# Minibinder design against a profilin-like protein

The target is a profilin-like protein from Thoracicalcarea.

Target sequence: MSWQDYITKQLLSTNLVKDALIAGADGAIWAQSKNLKSTKEELQPIIKGIKDGGGALTTSGVKFSGTKFIFLSGNAGKCIRAKKAKVGLHAAMTDKTVVVSLYEDPVQHGECAAVVEKFCDFLKGKNY

Starting minibinder sequence: QSFEEFLEEMFQVFQRRIEYKFRQSGGNLTPADIAADLREFLRDHRENFAYAIEKEAERLRRQHQ

Predicted structure:
Amino acid sequence: MSWQDYITKQLLSTNLVKDALIAGADGAIWAQSKNLKSTKEELQPIIKGIKDGGGALTTSGVKFSGTKFIFLSGNAGKCIRAKKAKVGLHAAMTDKTVVVSLYEDPVQHGECAAVVEKFCDFLKGKNY
Amino acid sequence: QSFEEFLEEMFQVFQRRIEYKFRQSGGNLTPADIAADLREFLRDHRENFAYAIEKEAERLRRQHQ
């Protein structure tokens, strides 16, 4: 099963994740859903912000796929949360990966986060 | 998310933002700096406020019918 298949079959199929991206912990993009146009350069500040629980993201915002989301909260070493109007962002890390996902109202953050965290647990079980 | 919950979240986001800036300034953030940053914060969140206001207006119209 490819990285793209993981996005389709474990994330998008739930209808609780609008778009998703999977990258290595260094920011190298392994797969992203059709409508995303993200880059390694965008992912570097996100990865740093996940590790420190927000930090500079509190003022710079979270730039992802050409859009700026306002940073809301983070759990250092694990994840961050951001939002722009009806679209929310949840980004989470494992040892070797970062998963960035978008959700849209009326999907709530907790619903999207639960799907993403279950996927991250799956990745951890595969030593990612 | 209710409009009240949205406002509570925005206040907490602003608090975290100011705490970060205070640490970055080495403890030198003045009241004028905070006031200026509040204006910037409201500008940064204007789309989020607009969306929340539109949702609240729609909710009120539906309840009035």
């Amino acid at each position: 099963m490819s990285w793209q298949d993981y996005i389709t079959k474990q994330l998008l199929s739930t209808n609780l994740v609008k778009d998703a991206l999977i990258a290595g912990a260094d920011g190298a993009i392994w797969a992203q859903s059709k409508n995303l146009k993200s880059t390694k350069e965008e992912l570097q500040p996100i990865i740093k912000g996940i590790k420190d629980g927000g930090g500079a993201l509190t003022t710079s915002g979270v730039k992802f796929s050409g859009t700026k989301f306002i940073f809301l909260s983070g759990n250092a070493g694990k994840c961050i949360r951001a939002k722009k109007a009806k679209v929310g962002l949840h980004a989470a890390m494992t040892d070797k990966t970062v998963v960035v996902s978008l959700y849209e109202d009326p999907v709530q953050h907790g619903e999207c986060a639960a799907v993403v965290e279950k996927f991250c647990d799956f990745l951890k079980g595969k030593n990612y | 998310q209710s409009f009240e919950e949205f406002l509570e979240e925005m206040f907490q986001v602003f608090q975290r933002r100011i705490e970060y800036k205070f640490r970055q300034s080495g403890g030198n953030l003045t009241p004028a700096d905070i006031a200026a940053d509040l204006r910037e914060f409201l500008r940064d969140h204007r789309e989020n406020f607009a969306y929340a206001i539109e949702k609240e207006a729609e909710r009120l119209r539906r309840q009035h019918q």

All structures and binding outcomes described here were computed by a model, and none was measured.

Variant 1. V13Y+N48V scored far below the starting design. Binder Val13, in helix 1, had packed against target Leu72, and binder Asn48, in helix 2, had hydrogen-bonded to the backbone of target Ala85. The model could not place the mutant reliably, so crowding at 13 and a lost hydrogen bond at 48 were both possible causes.

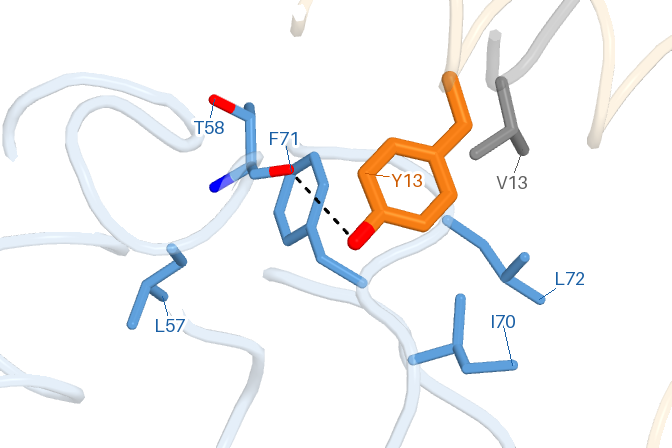
V13Y, with the old side chain in gray, the new one in orange and target residues, including Ile70, Phe71 and Leu72, in blue. Here and below, any dashes link polar atoms that lie close in one sampled model; a bond that most other predictions lack is treated as absent in the text.

Variant 2. V13F was predicted to bind far more weakly than the starting design, which remained the incumbent. Again no reliable complex emerged. An aromatic ring at binder position 13 was enough to cause this, suggesting little room against target Leu72.

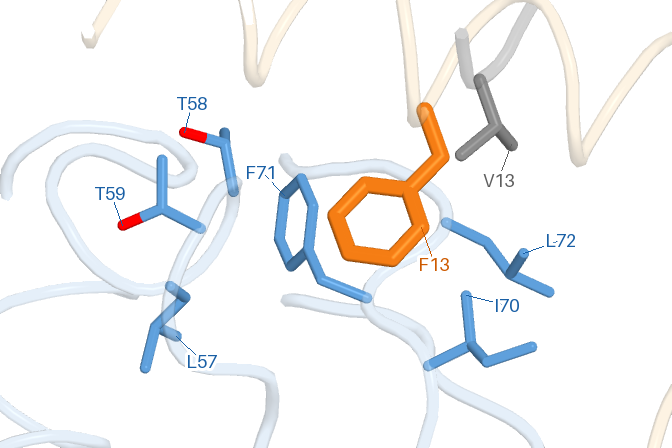
V13F near target Ile70, Phe71 and Leu72.

Variant 3. Y20V scored level with the incumbent and was not kept. Binder Tyr20, in helix 1, had rested on target Gly55, Ala56 and Thr59, whereas valine made no lasting contact. Small gains elsewhere, such as binder Glu47 packing against target Lys84, may have compensated.

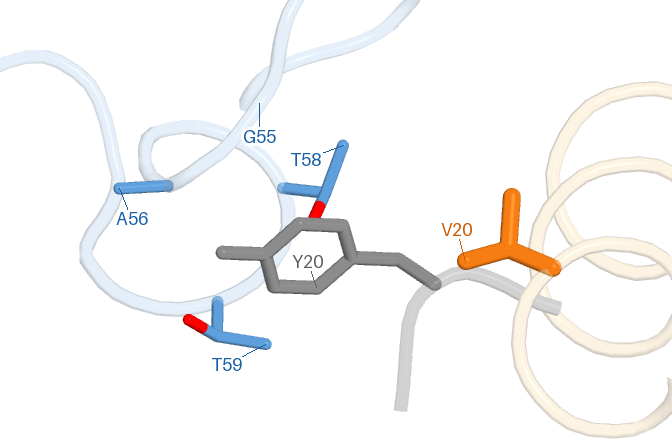
Y20V with target Gly55, Ala56, Thr58 and Thr59.

Variant 4. With R17E, predicted affinity decreased. Binder Arg17, in helix 1, had only grazed target Thr58 and Thr59. Glutamate packed against Thr58, while binder Tyr20 lost touch with target Ala56. These modest shifts did not clearly explain the drop.

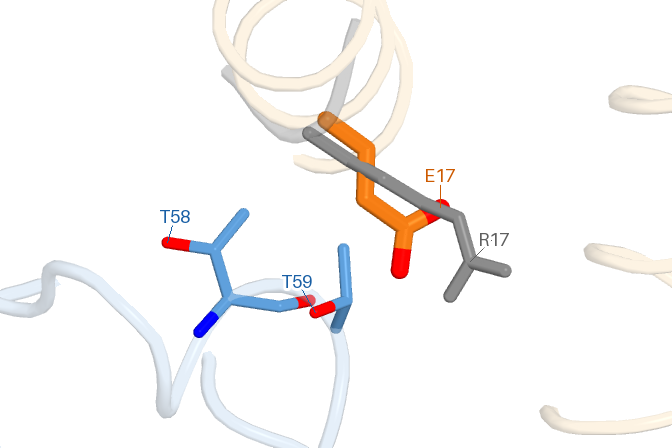
R17E beside target Thr58 and Thr59.

Variant 5. V13A was predicted to bind more tightly and became the incumbent. Alanine still touched target Leu72. Binder Glu9 gained a salt bridge to target Lys83, binder Gln1 hydrogen-bonded to the same lysine, and binder Arg16 packed against target Ser73. The smaller side chain probably let helix 1 settle better, consistent with the aromatic results.

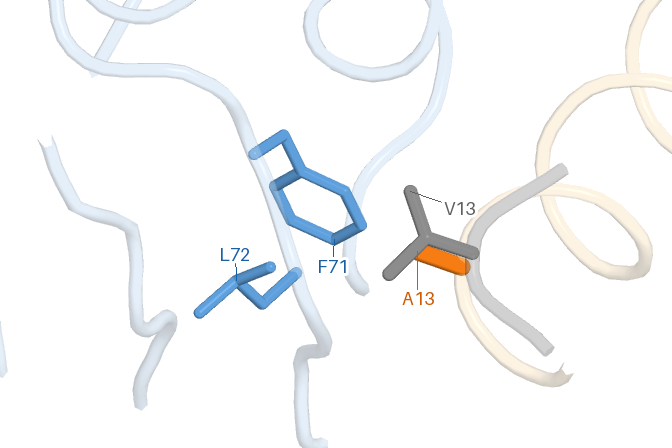
V13A with target Phe71 and Leu72.

Variant 6. E9F+Y20F scored far below the incumbent. Binder Glu9, in helix 1, had packed against target Leu72 and formed salt bridges with target Arg81 and Lys83; phenylalanine merely lay against Arg81. Binder Phe20 kept the tyrosine's contacts with target Gly55 and Ala56. Lost charge pairing at 9 was therefore the likelier cause, though it was not tested alone.

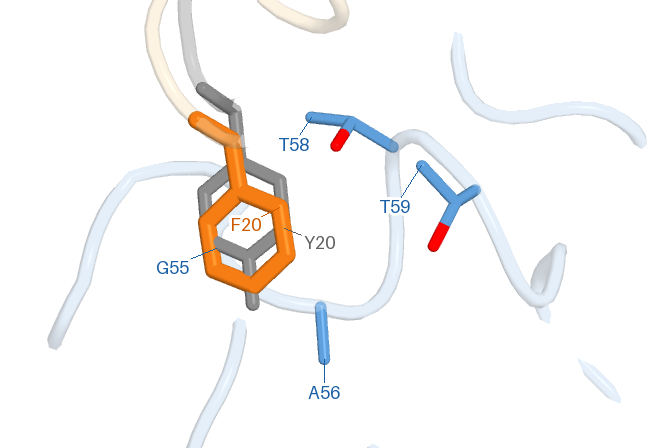
Y20F with target Gly55, Ala56, Thr58 and Thr59.

Variant 7. Y20G+E47M was less likely to bind, by the model. Glycine gave up the binder's packing on target Gly55 and Ala56, and it tends to destabilize helices. Methionine, in helix 2, replaced a salt bridge to target Lys84 with a glancing contact on target Ala85. Either mutation could have been responsible.

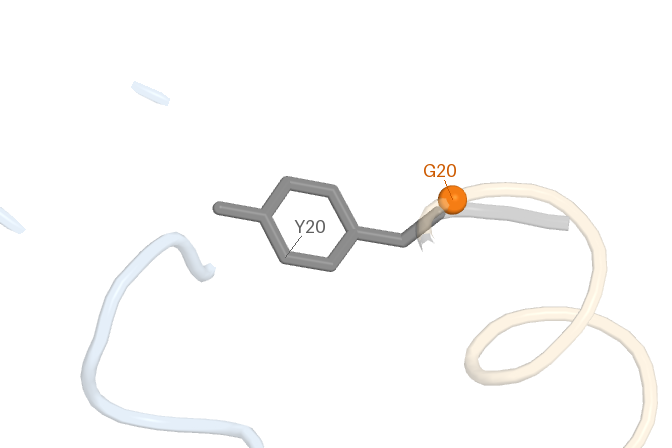
Y20G, with the old binder laid onto the new pose and no target residue close enough to be drawn.

Variant 8. Predicted affinity fell sharply with R16L+N48W. In helix 1, binder Leu16 traded arginine's contact with target Ser73 and hydrogen bond to the Leu72 backbone for packing on target Thr58 and Phe71. Binder Trp48 spread over target Ile70, Leu72, Lys83 and Ala85, keeping the hydrogen bond to the Ala85 backbone but losing that to Lys83. Binder Ala13 left target Leu72, so the added bulk may have disturbed the fit.

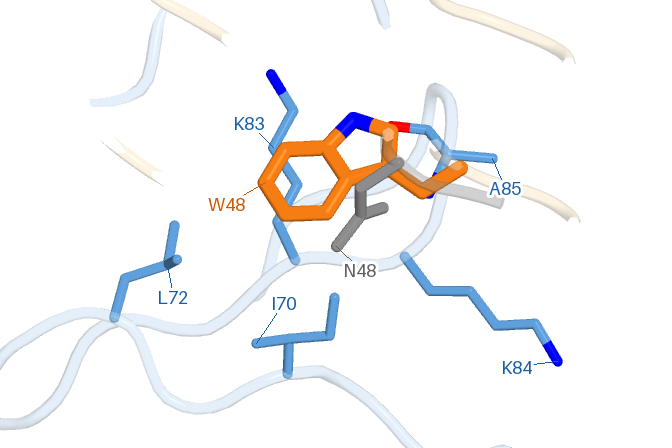
N48W among target Ile70, Leu72, Lys83, Lys84 and Ala85.

Variant 9. Y51E was predicted to bind more weakly. Binder Tyr51, in helix 2, had packed against target Ala85, Lys86 and Asp105 and hydrogen-bonded to Asp105. Glutamate still touched Ala85 and Lys86 but put a negative charge beside Asp105, a likely source of repulsion. Binder Gln1 and Glu9 also lost their links to target Lys83.

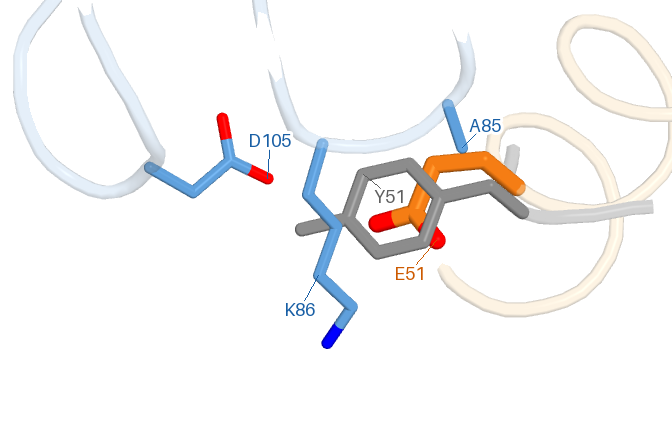
Y51E with target Ala85, Lys86 and Asp105.

Variant 10. R16L+Q63A scored above the incumbent and replaced it. Binder Leu16 again gave up arginine's contacts with target Leu72 and Ser73 and packed against target Phe71, a natural partner for a hydrophobic side chain. Binder position 63, late in helix 2, made no stable target contact before or after. Leucine was the more plausible contributor, although it was not isolated, and the result cast suspicion on Trp48 in variant 8.

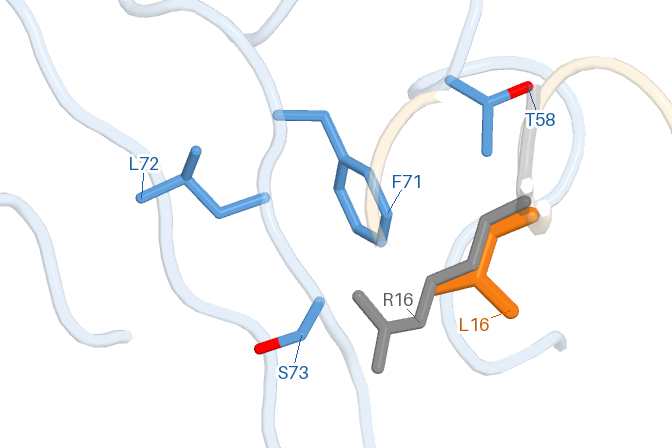
R16L with target Thr58, Phe71, Leu72 and Ser73.

Variant 11. H45A increased predicted affinity and was carried forward. Alanine, in helix 2, packed against target Ile70 as histidine had. Binder Phe41 now reached Ile70 too, binder Asp44 formed a salt bridge with target Lys68, and binder Arg17 hydrogen-bonded to the backbone of target Thr59. Removing the ring probably allowed a closer approach, outweighing lost contacts with target Gln108 and Lys83.

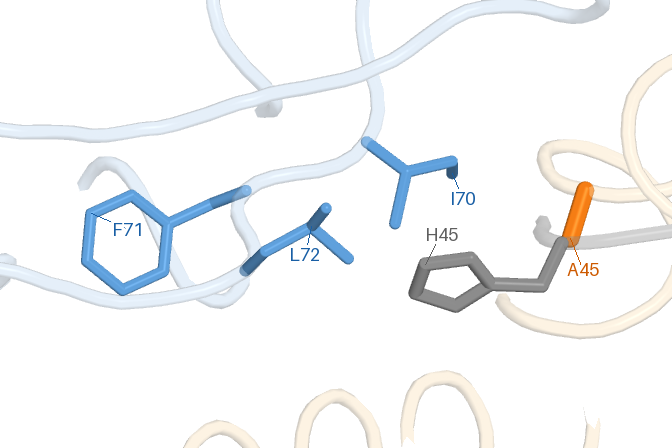
H45A with target Ile70, Phe71 and Leu72.

Variant 12. D44V left predicted affinity essentially unchanged and was set aside. This helix 2 position exchanged its salt bridge with target Lys68 for packing on target Ile70, while binder Leu16 lost contact with target Phe71. The gain and the losses apparently balanced.

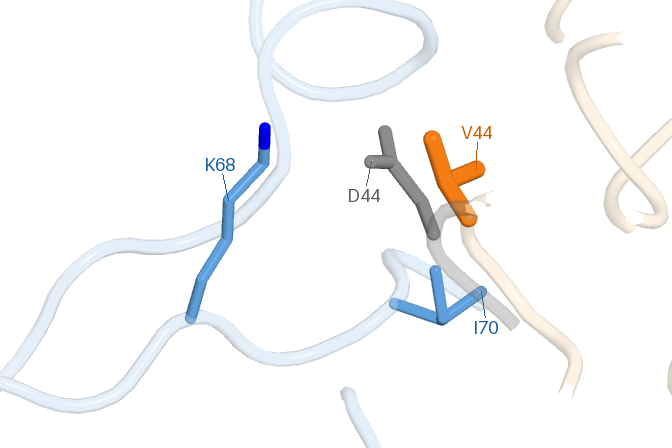
D44V with target Lys68 and Ile70.

Variant 13. R17A+E47D scored about the same as the incumbent, which stayed. Binder Ala17 still touched target Thr58 but lost arginine's packing and hydrogen bond at target Thr59, and binder Leu16 gained contact with Thr58. Binder Asp47 preserved the salt bridge to target Lys84. The long arginine side chain seemed dispensable.

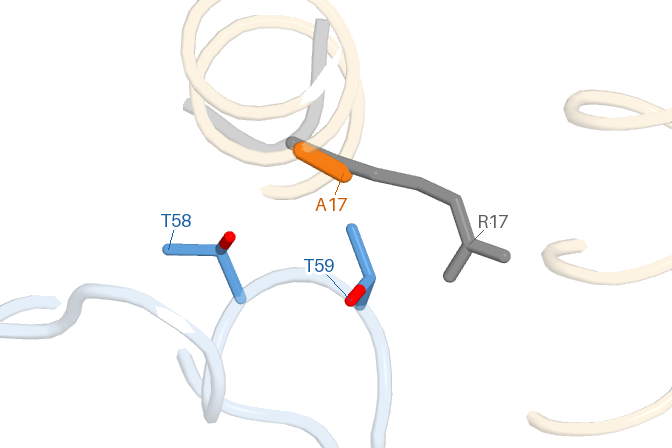
R17A beside target Thr58 and Thr59.

Variant 14. K21N+Y51V was about as likely to bind as the incumbent, by the model, and was not adopted. Binder Lys21, in helix 1, had packed against target Thr59, which asparagine only brushed. Binder Val51 kept contact with target Ala85 and Lys86 but not Asp105. Losing that hydrogen bond was tolerated here, supporting charge repulsion as the explanation for variant 9.

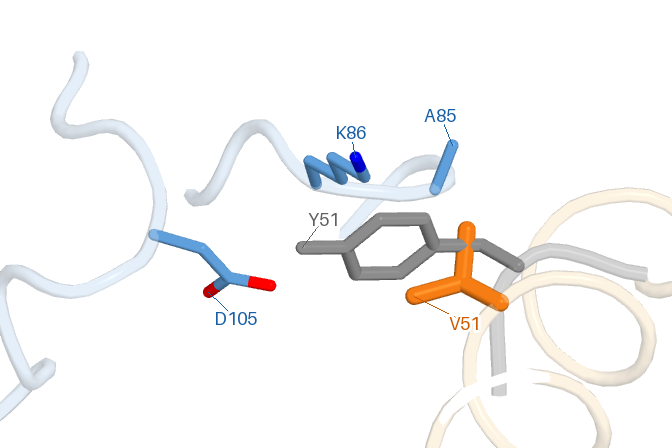
Y51V with target Ala85, Lys86 and Asp105.

Variant 15. K21L made no appreciable difference to predicted affinity, so the incumbent stood. Leucine packed against target Thr59 as lysine had, suggesting that this contact did not need a charge. Binder Phe41 lost its contact with target Ile70 at no evident cost.

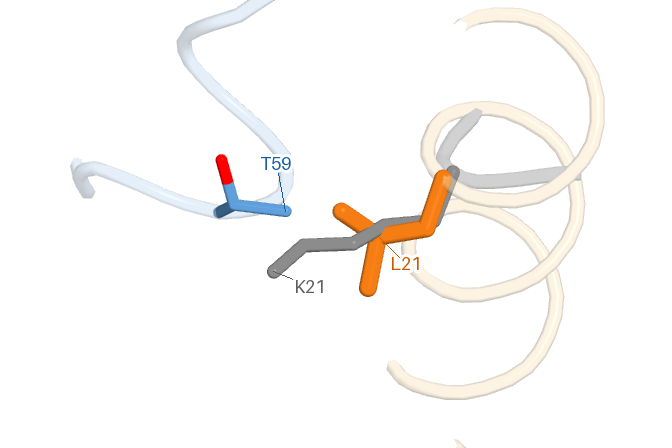
K21L beside target Thr59.

Variant 16. E47D, on its own, scored level with the incumbent and was not retained. Aspartate both packed against target Lys84 and formed the salt bridge, like the longer glutamate. Either acid appeared to suit this lysine.

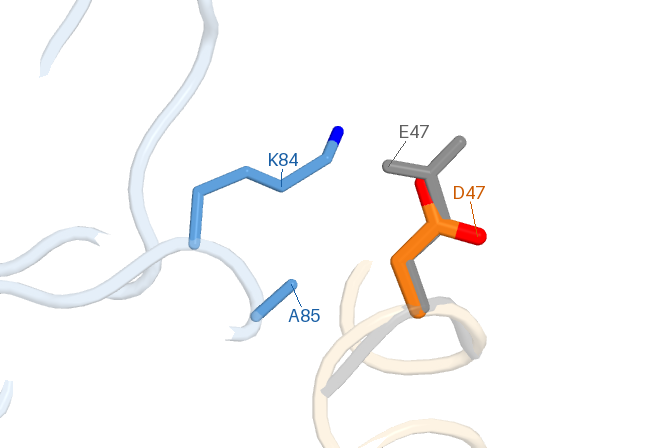
E47D with target Lys84 and Ala85.

Variant 17. R17D was predicted to bind about as tightly as the incumbent, which was kept. Aspartate packed against target Thr58 and Thr59 and hydrogen-bonded to Thr59, and binder Leu16 also reached Thr58. Negative charge alone was thus an unlikely explanation for variant 4, although that mutation was made in an earlier design.

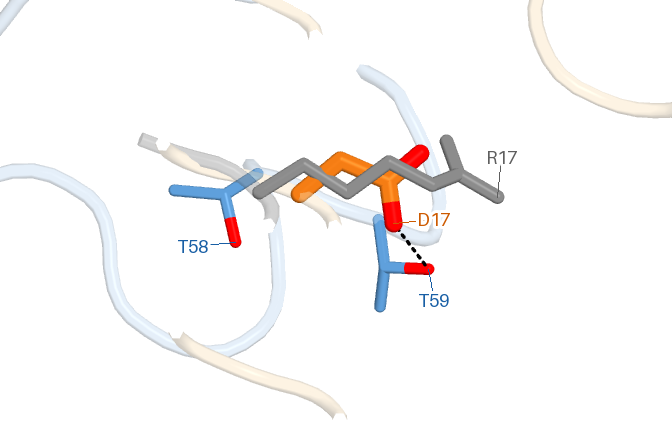
R17D beside target Thr58 and Thr59.

Variant 18. Y20R+Y51L scored below the incumbent. Binder Arg20 kept contact with target Gly55 and Ala56 and added Thr59. Binder Leu51 packed against target Ala85 and Lys86 but lost Asp105. Binder Glu9 also lost its salt bridge to target Lys83, and binder Phe41 left target Ile70. Similar losses had been tolerated in variants 14 and 15, so the contacts did not single out a cause.

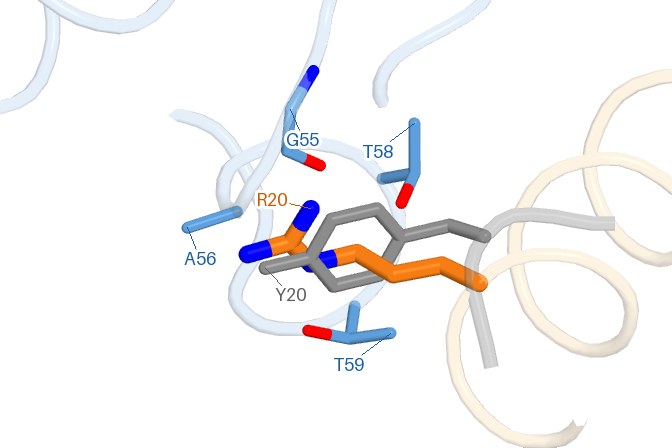
Y20R with target Gly55, Ala56, Thr58 and Thr59.

The best design overall was variant 11, carrying V13A+R16L+H45A+Q63A. It scored far above the starting design, and its interface was modelled with confidence.

Final sequence: QSFEEFLEEMFQAFQLRIEYKFRQSGGNLTPADIAADLREFLRDARENFAYAIEKEAERLRRAHQ

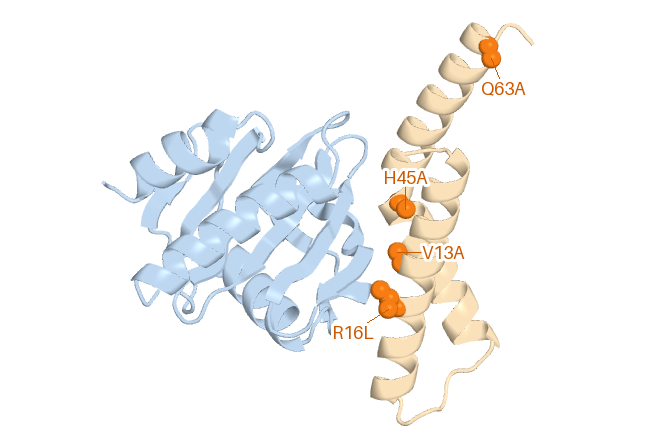
The final complex, with the target in pale blue, the binder in pale orange and side chains that differ from the start as orange spheres.

The predictions favored a binder with compact side chains facing the target's hydrophobic strand of Ile70, Phe71 and Leu72. Alanine at binder positions 13 and 45 gave the clearest gains, probably by making room for neighbors to engage. Leucine at 16 packed against target Phe71, although its gain came jointly with Q63A, and binder Phe41 joined Ala45 against target Ile70.

Around that patch, the favored designs paired polar groups with the target: binder Glu9 with target Arg81 and Lys83, glutamate or aspartate at 47 with target Lys84, and binder Lys55, never mutated, with target Asp105. Binder Asn48 hydrogen-bonded to the backbone of target Lys83 and Ala85, and an uncharged residue at 51, tyrosine or valine, lay on target Ala85 and Lys86. Binder positions 17, 20, 21 and 44 each accepted some substitutions without a predicted gain.

The predictions most clearly disfavored an aromatic ring at binder position 13 and glutamate at 51, beside target Asp105; glutamate at 17 also scored lower, for no clear reason. On the weaker evidence of paired mutations, they argued against removing the acid at 9 or 47, replacing Asn48 with tryptophan, and putting glycine or arginine at 20.